The target was a STAS/SEC14 domain-containing protein from Asticcacaulis.

Target sequence: MRSRLIFSIDEEQKRITVRYIGDISGNEIVTELTKHLESVGDVWLYDMTFDMRRFEGFVPFEELARLAKHWATIAQGRDVGRKVAIVSNDPLVLARANAYSIEFPTRSFRIFQDMADADLWLDGELTESAAKLVS

Starting nanobody, numbered sequentially along the chain rather than by an antibody scheme: QVQLQESGGGLVQPGGSLRLSCAASGLTGSVNFMSWYRQAPGKERELVATTLLDGDATQYADSVKGRFTISRDNAKNTVSLQMNSLKPEDTAVYYCNLEPLRGSGFGSYWGQGTQVTVSS

The predicted pose of the binder on its target:
Amino acid sequence: MRSRLIFSIDEEQKRITVRYIGDISGNEIVTELTKHLESVGDVWLYDMTFDMRRFEGFVPFEELARLAKHWATIAQGRDVGRKVAIVSNDPLVLARANAYSIEFPTRSFRIFQDMADADLWLDGELTESAAKLVS
Amino acid sequence: QVQLQESGGGLVQPGGSLRLSCAASGLTGSVNFMSWYRQAPGKERELVATTLLDGDATQYADSVKGRFTISRDNAKNTVSLQMNSLKPEDTAVYYCNLEPLRGSGFGSYWGQGTQVTVSS
Repeated sequence: MRSRLIFSIDEEQKRITVRYIGDISGNEIVTELTKHLESVGDVWLYDMTFDMRRFEGFVPFEELARLAKHWATIAQGRDVGRKVAIVSNDPLVLARANAYSIEFPTRSFRIFQDMADADLWLDGELTESAAKLVS
Repeated sequence: QVQLQESGGGLVQPGGSLRLSCAASGLTGSVNFMSWYRQAPGKERELVATTLLDGDATQYADSVKGRFTISRDNAKNTVSLQMNSLKPEDTAVYYCNLEPLRGSGFGSYWGQGTQVTVSS
């Protein structure tokens, strides 16, 4: 199976889905993701889902920090409160949850085990009292 | 103040085994990722295996699954990589990496590397 990032955009709903496949390296992830995000107009208005269920790699903190620096340049703080759903059952991804909020302080992050719950949250149908996952 | 020391590299025939160790000192905090990377001449450094020091989570590169096992010795702050069924394409310098979660940020620390050579 080939390692890759699959980038999907829904311009009407202002949603981006990024699917990780295989053991794609952290450097390739950040490079490809930055390129895709830079190509989207008003990208700071988008909610995002990062589907890591088929991800078999590991992203070093240095690469996460590099992505955060690029995003700050793109968004310039205009993304306050925009949602980021991370979908994974990998304990390594779960252990890194706090890093996302530290590195991307303007966005709202939650981790889910399946895409359906992520979609409900993005739709505003999972409130804090109804949430199945805590971020 | 965080220091990593690798050991256990060497020369081995194809099909052989080696065990690498990485001793960490100066650790603080509760969440620490420890990884083995390798770099062959003329190639980019690649991830080999990762473990969470305070949990049972592990991840391996596809090229080493079933042959390599990352393990911890909780008493000694040591992470080991058992490498079985070694192939010439496993020849590389192997590096230990530690990524601790601390307060408001993260560190990334590297050992100096240990050479593994698989040759007839």

Every structure and binding outcome here came from prediction, and none was measured.

## Candidate 1: A57V

For this binder, A57V was predicted to hinder binding. In the starting nanobody, this CDR2 alanine rested against the target's P91 and L92, both in a helix. You might expect valine to suit such nonpolar neighbours, since it offers more hydrophobic surface. Yet the edited nanobody could not be placed reliably on the target, so we had no new contacts to explain the loss. The starting sequence remained the working design.

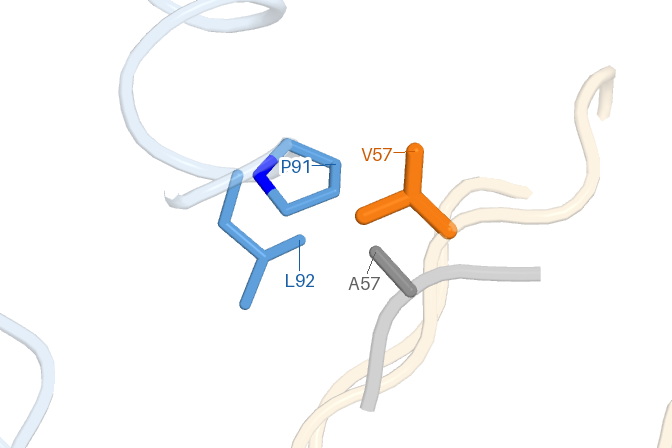
A57V beside the target's P91 and L92, with the old side chain in gray, the new one in orange and target residues in blue. Dashes in these pictures mark polar contacts in a single prediction; the description keeps to bonds found in a majority of the models.

## Candidate 2: T50A+L101I

If T50A+L101I were made, the prediction said, binding would probably be compromised. The binder's T50, in CDR2, had leaned on the target's F58, while L101, in CDR3, had only grazed the target's N98. With both changed, no dependable binding arrangement emerged.

Trimming threonine to alanine may have removed support from the aromatic ring, and isoleucine, which branches closer to the backbone than leucine, may have disturbed CDR3. Because the edits came together, we could blame neither alone, and both were dropped.

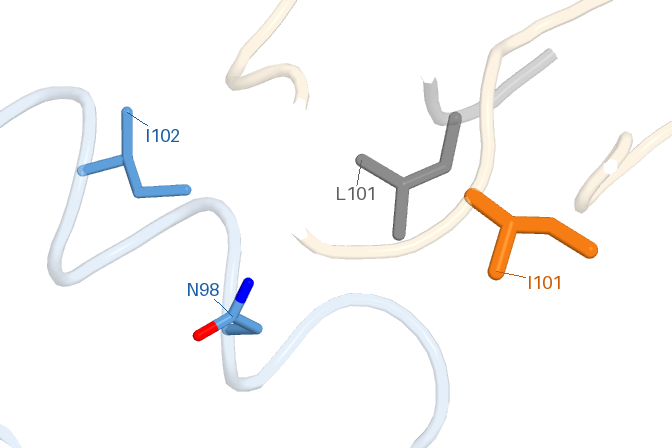
L101I, shown with the target's N98 and I102.

## Candidate 3: A57R

With A57R applied, predicted binding to the target was reduced. This edit put a long, positively charged side chain where alanine had met the target's P91 and L92, and again the position of the nanobody was uncertain. A plausible reading is that arginine was a poor match for that nonpolar patch, which offers its charge little compensation. The working design kept its alanine.

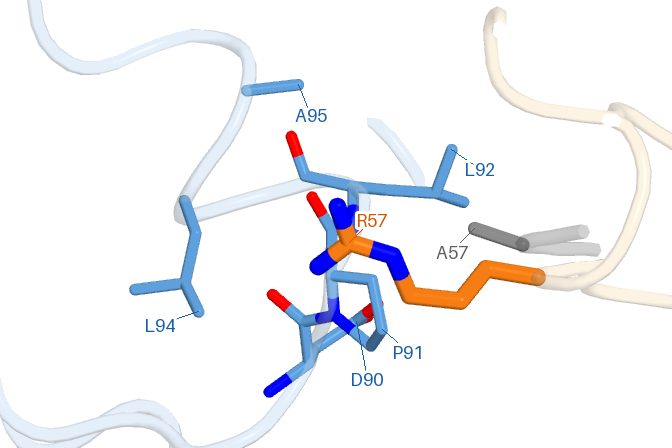
A57R laid onto the earlier design's pose, with the target's D90, P91, L92, L94 and A95.

## Candidate 4: Q59R

For this binder, Q59R was predicted to help binding greatly. The CDR2 glutamine had lain against E56 and G57 in a target loop. Arginine still touched E56, but it also made a hydrogen bond to the backbone of G57, rested against the target's L92 and formed a salt bridge with the target's D90.

Think about what arginine brings: a long stem that can cover a leucine, and a flat, charged tip that can donate hydrogen bonds in several directions. That combination probably suited this acidic part of the site, enough to outweigh the loss of a salt bridge between the binder's K65 and the target's E56. Q59R entered the working design.

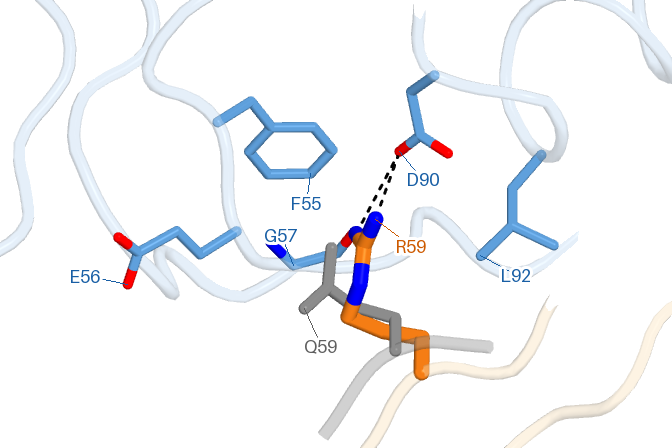
Q59R among the target's F55, E56, G57, D90 and L92.

## Candidate 5: F106L

If F106L were made, binding was expected to be essentially untouched. The phenylalanine, in CDR3, had no consistent contact with the target, and neither did the leucine that replaced it. Exchanging one hydrophobic side chain for another apparently mattered little while neither was engaged. The edit was set aside, and the working design still carried only Q59R.

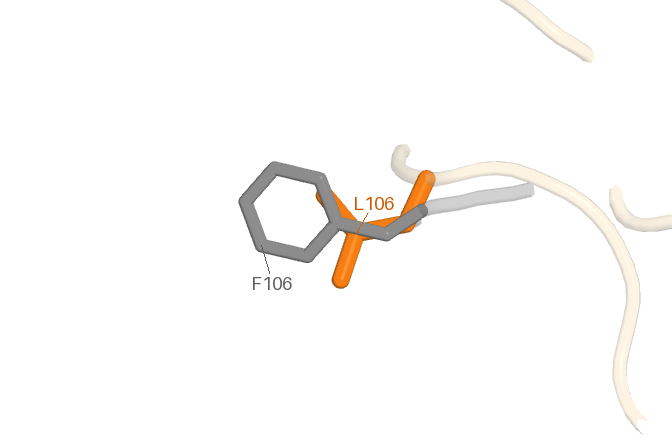
F106L, with no target residue near enough to be drawn.

## Candidate 6: S35K+R102P

With S35K+R102P applied, modelled binding was sharply reduced. The binder's S35, in CDR1, had just brushed the target's F58, and R102, in CDR3, had held no lasting contact. Even so, the candidate yielded no trustworthy complex.

Lysine may have forced bulk and charge next to the target's aromatic ring, or proline may have restricted the CDR3 backbone to an unsuitable shape. We could not separate those possibilities, but notice that having little contact did not make this pair safe to change. Neither edit was kept.

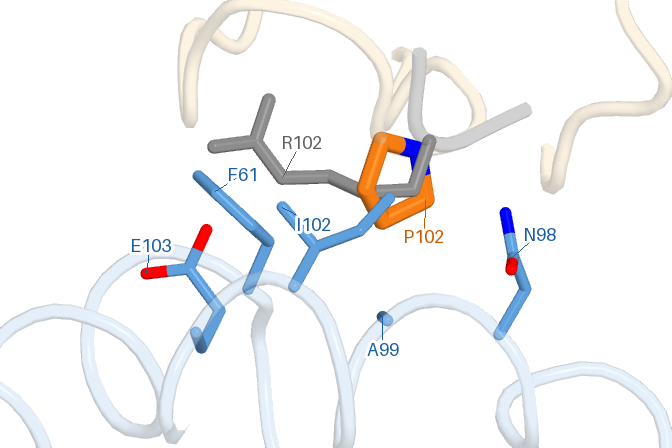
R102P laid onto the earlier design's pose, with the target's F61, N98, A99, I102 and E103.

## Candidate 7: F33E

For this binder, F33E was predicted to hinder binding severely. In the working design, this CDR1 phenylalanine sat against the target's F58 and L92. With glutamate there, the nanobody found no convincing placement. The likely reason is that the edit removed a ring from a hydrophobic patch and substituted a charge, which is costly to take out of water. F33 stayed.

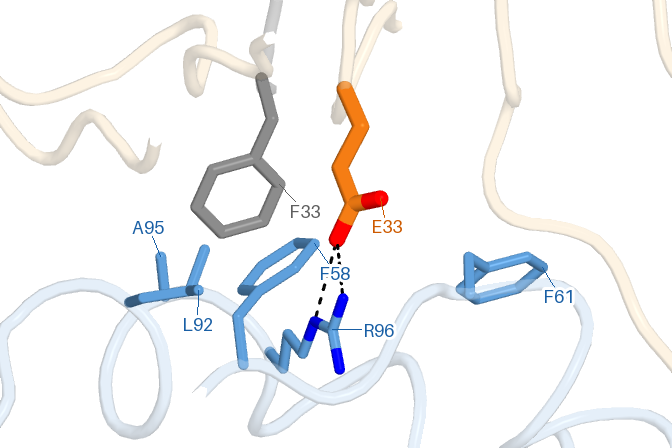
F33E with the target's F58, F61, L92, A95 and R96.

## Candidate 8: R59K+S108G

If R59K+S108G were made, binding would probably be compromised, according to the prediction. Lysine at binder position 59 preserved the salt bridge to the target's D90 and the contact with L92, and it also touched the target's F58. However, it gave up arginine's contact with E56 and its hydrogen bond to the G57 backbone. Over in CDR3, serine had hydrogen-bonded to the target's E62, whereas glycine merely skimmed the target's F61.

So each edit removed a hydrogen bond, and either could have mattered. Keeping a positive charge at position 59 was not enough to protect this pair, and the working design did not change.

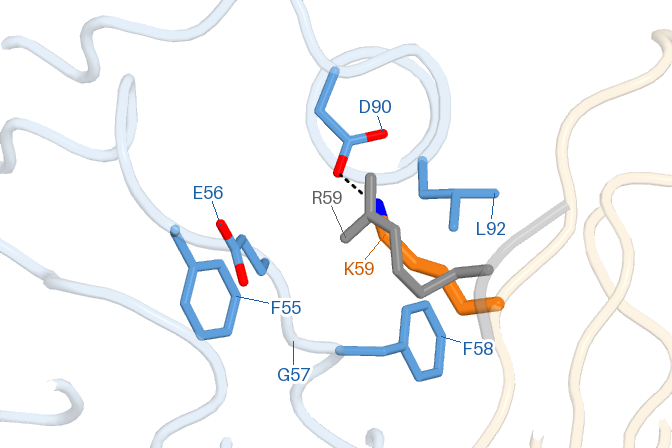
R59K among the target's F55, E56, G57, F58, D90 and L92.

## Candidate 9: A57T

With A57T applied, predicted binding was roughly maintained. Threonine kept alanine's contact with the target's P91 but lost the one with L92. Elsewhere, the binder's L52 picked up L92 and its S108 reached the target's F61, while R59 let go of the target's E56. These small exchanges may have cancelled out.

Threonine is about the size of valine, so bulk alone was an unlikely explanation for A57V. The hydroxyl might have made the difference, or the presence of R59, which the valine candidate lacked. With no clear gain, alanine stayed.

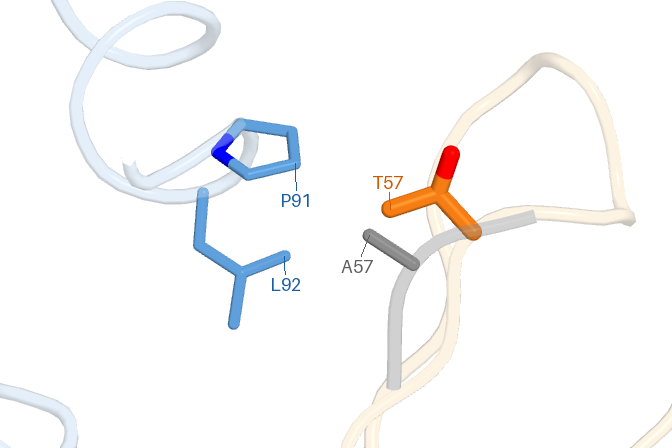
A57T beside the target's P91 and L92.

## Candidate 10: F33W

For this binder, F33W was computed to hinder binding badly. Tryptophan preserved the aromatic character of the side chain that had met the target's F58 and L92, yet no reliable complex was found. Its larger ring system may not have fitted the available space. Taken with F33E, this suggested that the position depended on phenylalanine's size and shape as well as its hydrophobicity. The edit was discarded.

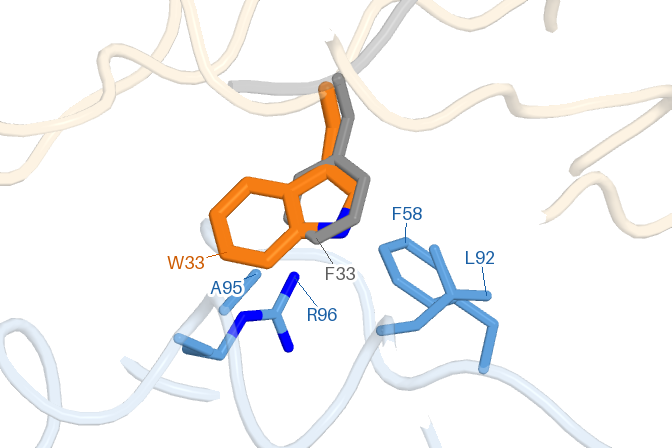
F33W with the target's F58, L92, A95 and R96.

## Candidate 11: G107A+S108P

If G107A+S108P were made, modelled binding would probably be left much as it was. Alanine at binder position 107 made only glancing contact with the target's F61, just as glycine had. Proline at 108 lost serine's hydrogen bond to the target's E62 but lay against that residue instead.

This stretch of CDR3 therefore seemed to tolerate stiffer residues, and the hydrogen bond looked replaceable, at least within this pair of edits. Neither was carried forward.

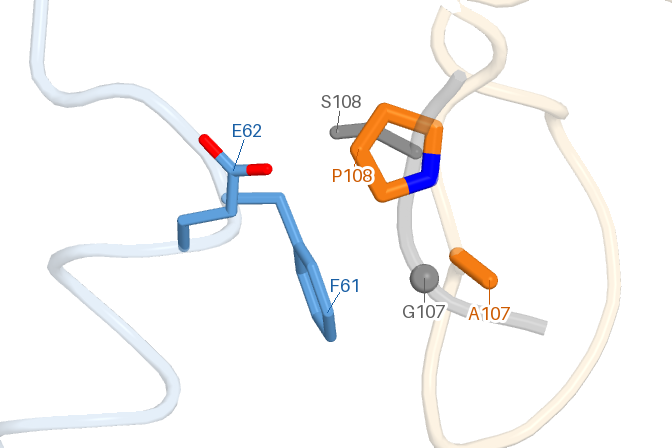
G107A+S108P beside the target's F61 and E62.

## Candidate 12: F106L+S108T

With F106L+S108T applied, predicted binding was enhanced. Threonine at binder position 108 kept the hydrogen bond to the target's E62 and added contact with the target's F61. Position 106 still had no consistent partner. Farther away, the binder's R59 settled against the target's G57, and the binder's D62 against the target's D23.

Remember that F106L alone had made little difference to this same working design. That pointed to S108T, whose extra methyl group could meet an aromatic ring while its hydroxyl stayed bonded, although the edits might also have cooperated. Both joined Q59R in the working design.

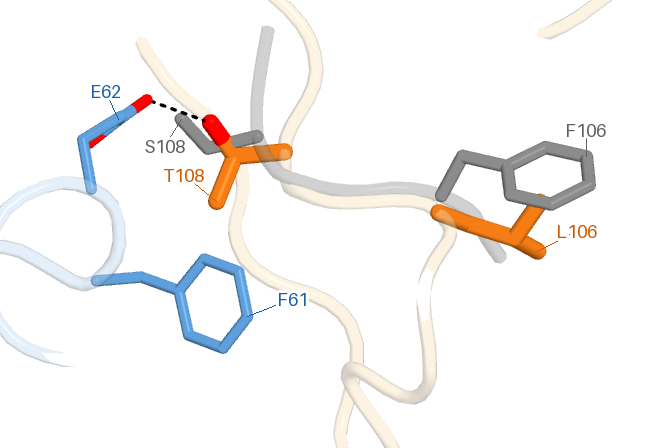
F106L+S108T, shown with the target's F61 and E62.

## Candidate 13: E99D

For this binder, E99D was predicted to hinder binding greatly. The CDR3 glutamate had rested on the target's F61 and formed a salt bridge with the target's R96. Aspartate still touched F61 and hydrogen-bonded to its backbone, but the salt bridge was gone.

Other contacts shifted too. The binder's F33 gained the target's F61, A95 and R96, while the binder's N32 lost a hydrogen bond to the A95 backbone, and the packing just gained by R59 and D62 disappeared. Aspartate carries the same charge on a chain one carbon shorter, so the simplest inference was that it could not reach R96. E99 was retained.

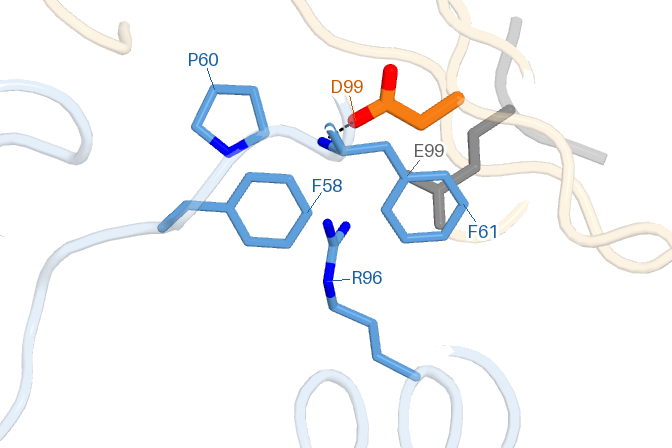
E99D with the target's F58, P60, F61 and R96.

## Candidate 14: G107E

If G107E were made, the prediction said, binding would probably be improved. Like the glycine before it, this CDR3 glutamate only grazed the target's F61, so its own contacts did not explain the gain.

The differences lay elsewhere. The binder's F33 left the target's F58 and engaged F61, A95 and R96. The binder's N32 lost its hydrogen bond to the A95 backbone, and framework residue Y37 lost touch with the target's P60. Replacing a flexible glycine may have reshaped the loop and altered how the nanobody sat, but that remained a guess. G107E was added to the working design.

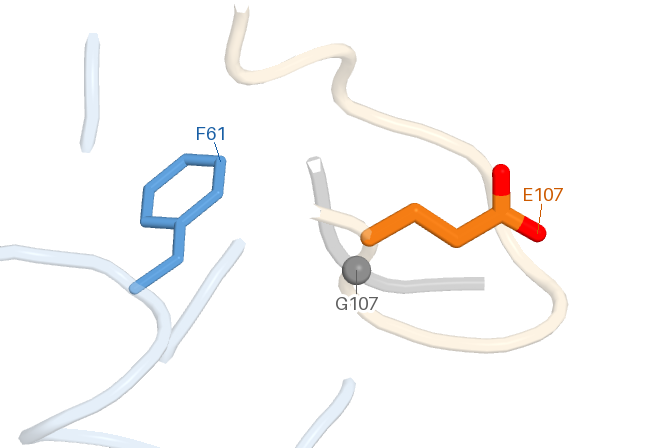
G107E beside the target's F61.

## Candidate 15: L52F

With L52F applied, computed binding was greatly reduced. The CDR2 leucine had scarcely reached the target's A95, and phenylalanine made fuller contact with it. But the binder's F33 slipped from the target's F61 back to F58, its T50 lost the target's L92, and its L101 lost F61. The larger ring seemed to have bought a local contact at the expense of the surrounding fit. The edit was not kept.

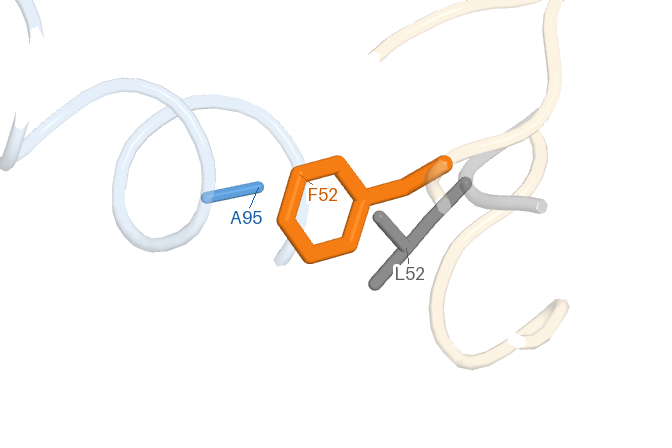
L52F beside the target's A95.

## The final design and what the predictions favored

The best design carried Q59R+F106L+G107E+S108T. It was predicted to bind far better than the starting nanobody, and its interface was modelled with confidence.

Final sequence: QVQLQESGGGLVQPGGSLRLSCAASGLTGSVNFMSWYRQAPGKERELVATTLLDGDATRYADSVKGRFTISRDNAKNTVSLQMNSLKPEDTAVYYCNLEPLRGSGLETYWGQGTQVTVSS

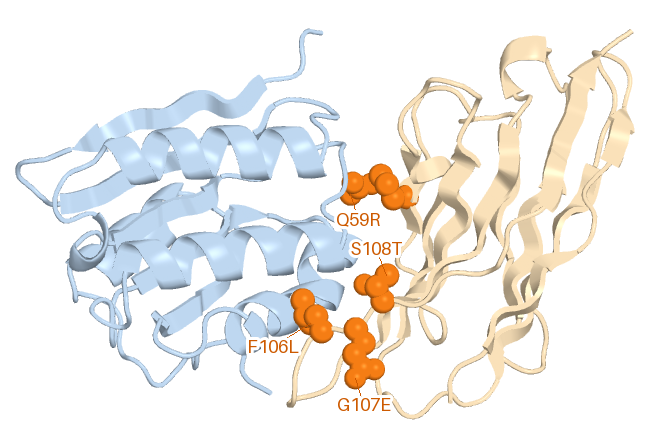
The whole final complex, with the target in pale blue, the binder in pale orange and the side chains that differ from the start as orange spheres.

So what did this target want from a binder? The predictions favored a closely fitted hydrophobic surface, with phenylalanine at binder position 33 against the target's F61, L92, A95 and R96. Around it, the binder's L47 and T50 covered the target's F58, A57 met the target's P91 and L92, and L101 met the target's F61 and A99. They also favored charged side chains with enough reach: arginine at 59 for the target's D90 and the G57 backbone, and glutamate at 99 for the target's R96.

Farther along CDR3, the preferred combination was leucine, glutamate and threonine at 106 to 108. In the final model, L106 lay against the target's F61, L64, A99, I102 and E103, with a backbone hydrogen bond to E103, although it had shown no steady contact when introduced. T108 rested on the target's E62, which took a hydrogen bond from framework residue W110. The binder's D62 remained near the target's like-charged D23 and E56, a possible liability that no edit tested.

The predictions argued against glutamate or tryptophan at 33, a shorter acid at 99, phenylalanine at 52 and, in the starting design, valine or arginine at 57. They also disfavored T50A+L101I, S35K+R102P and R59K+S108G, each tested only as a pair. Above all, they favored matching a side chain's length and shape to its place, since even a close chemical relative could be a poor substitute.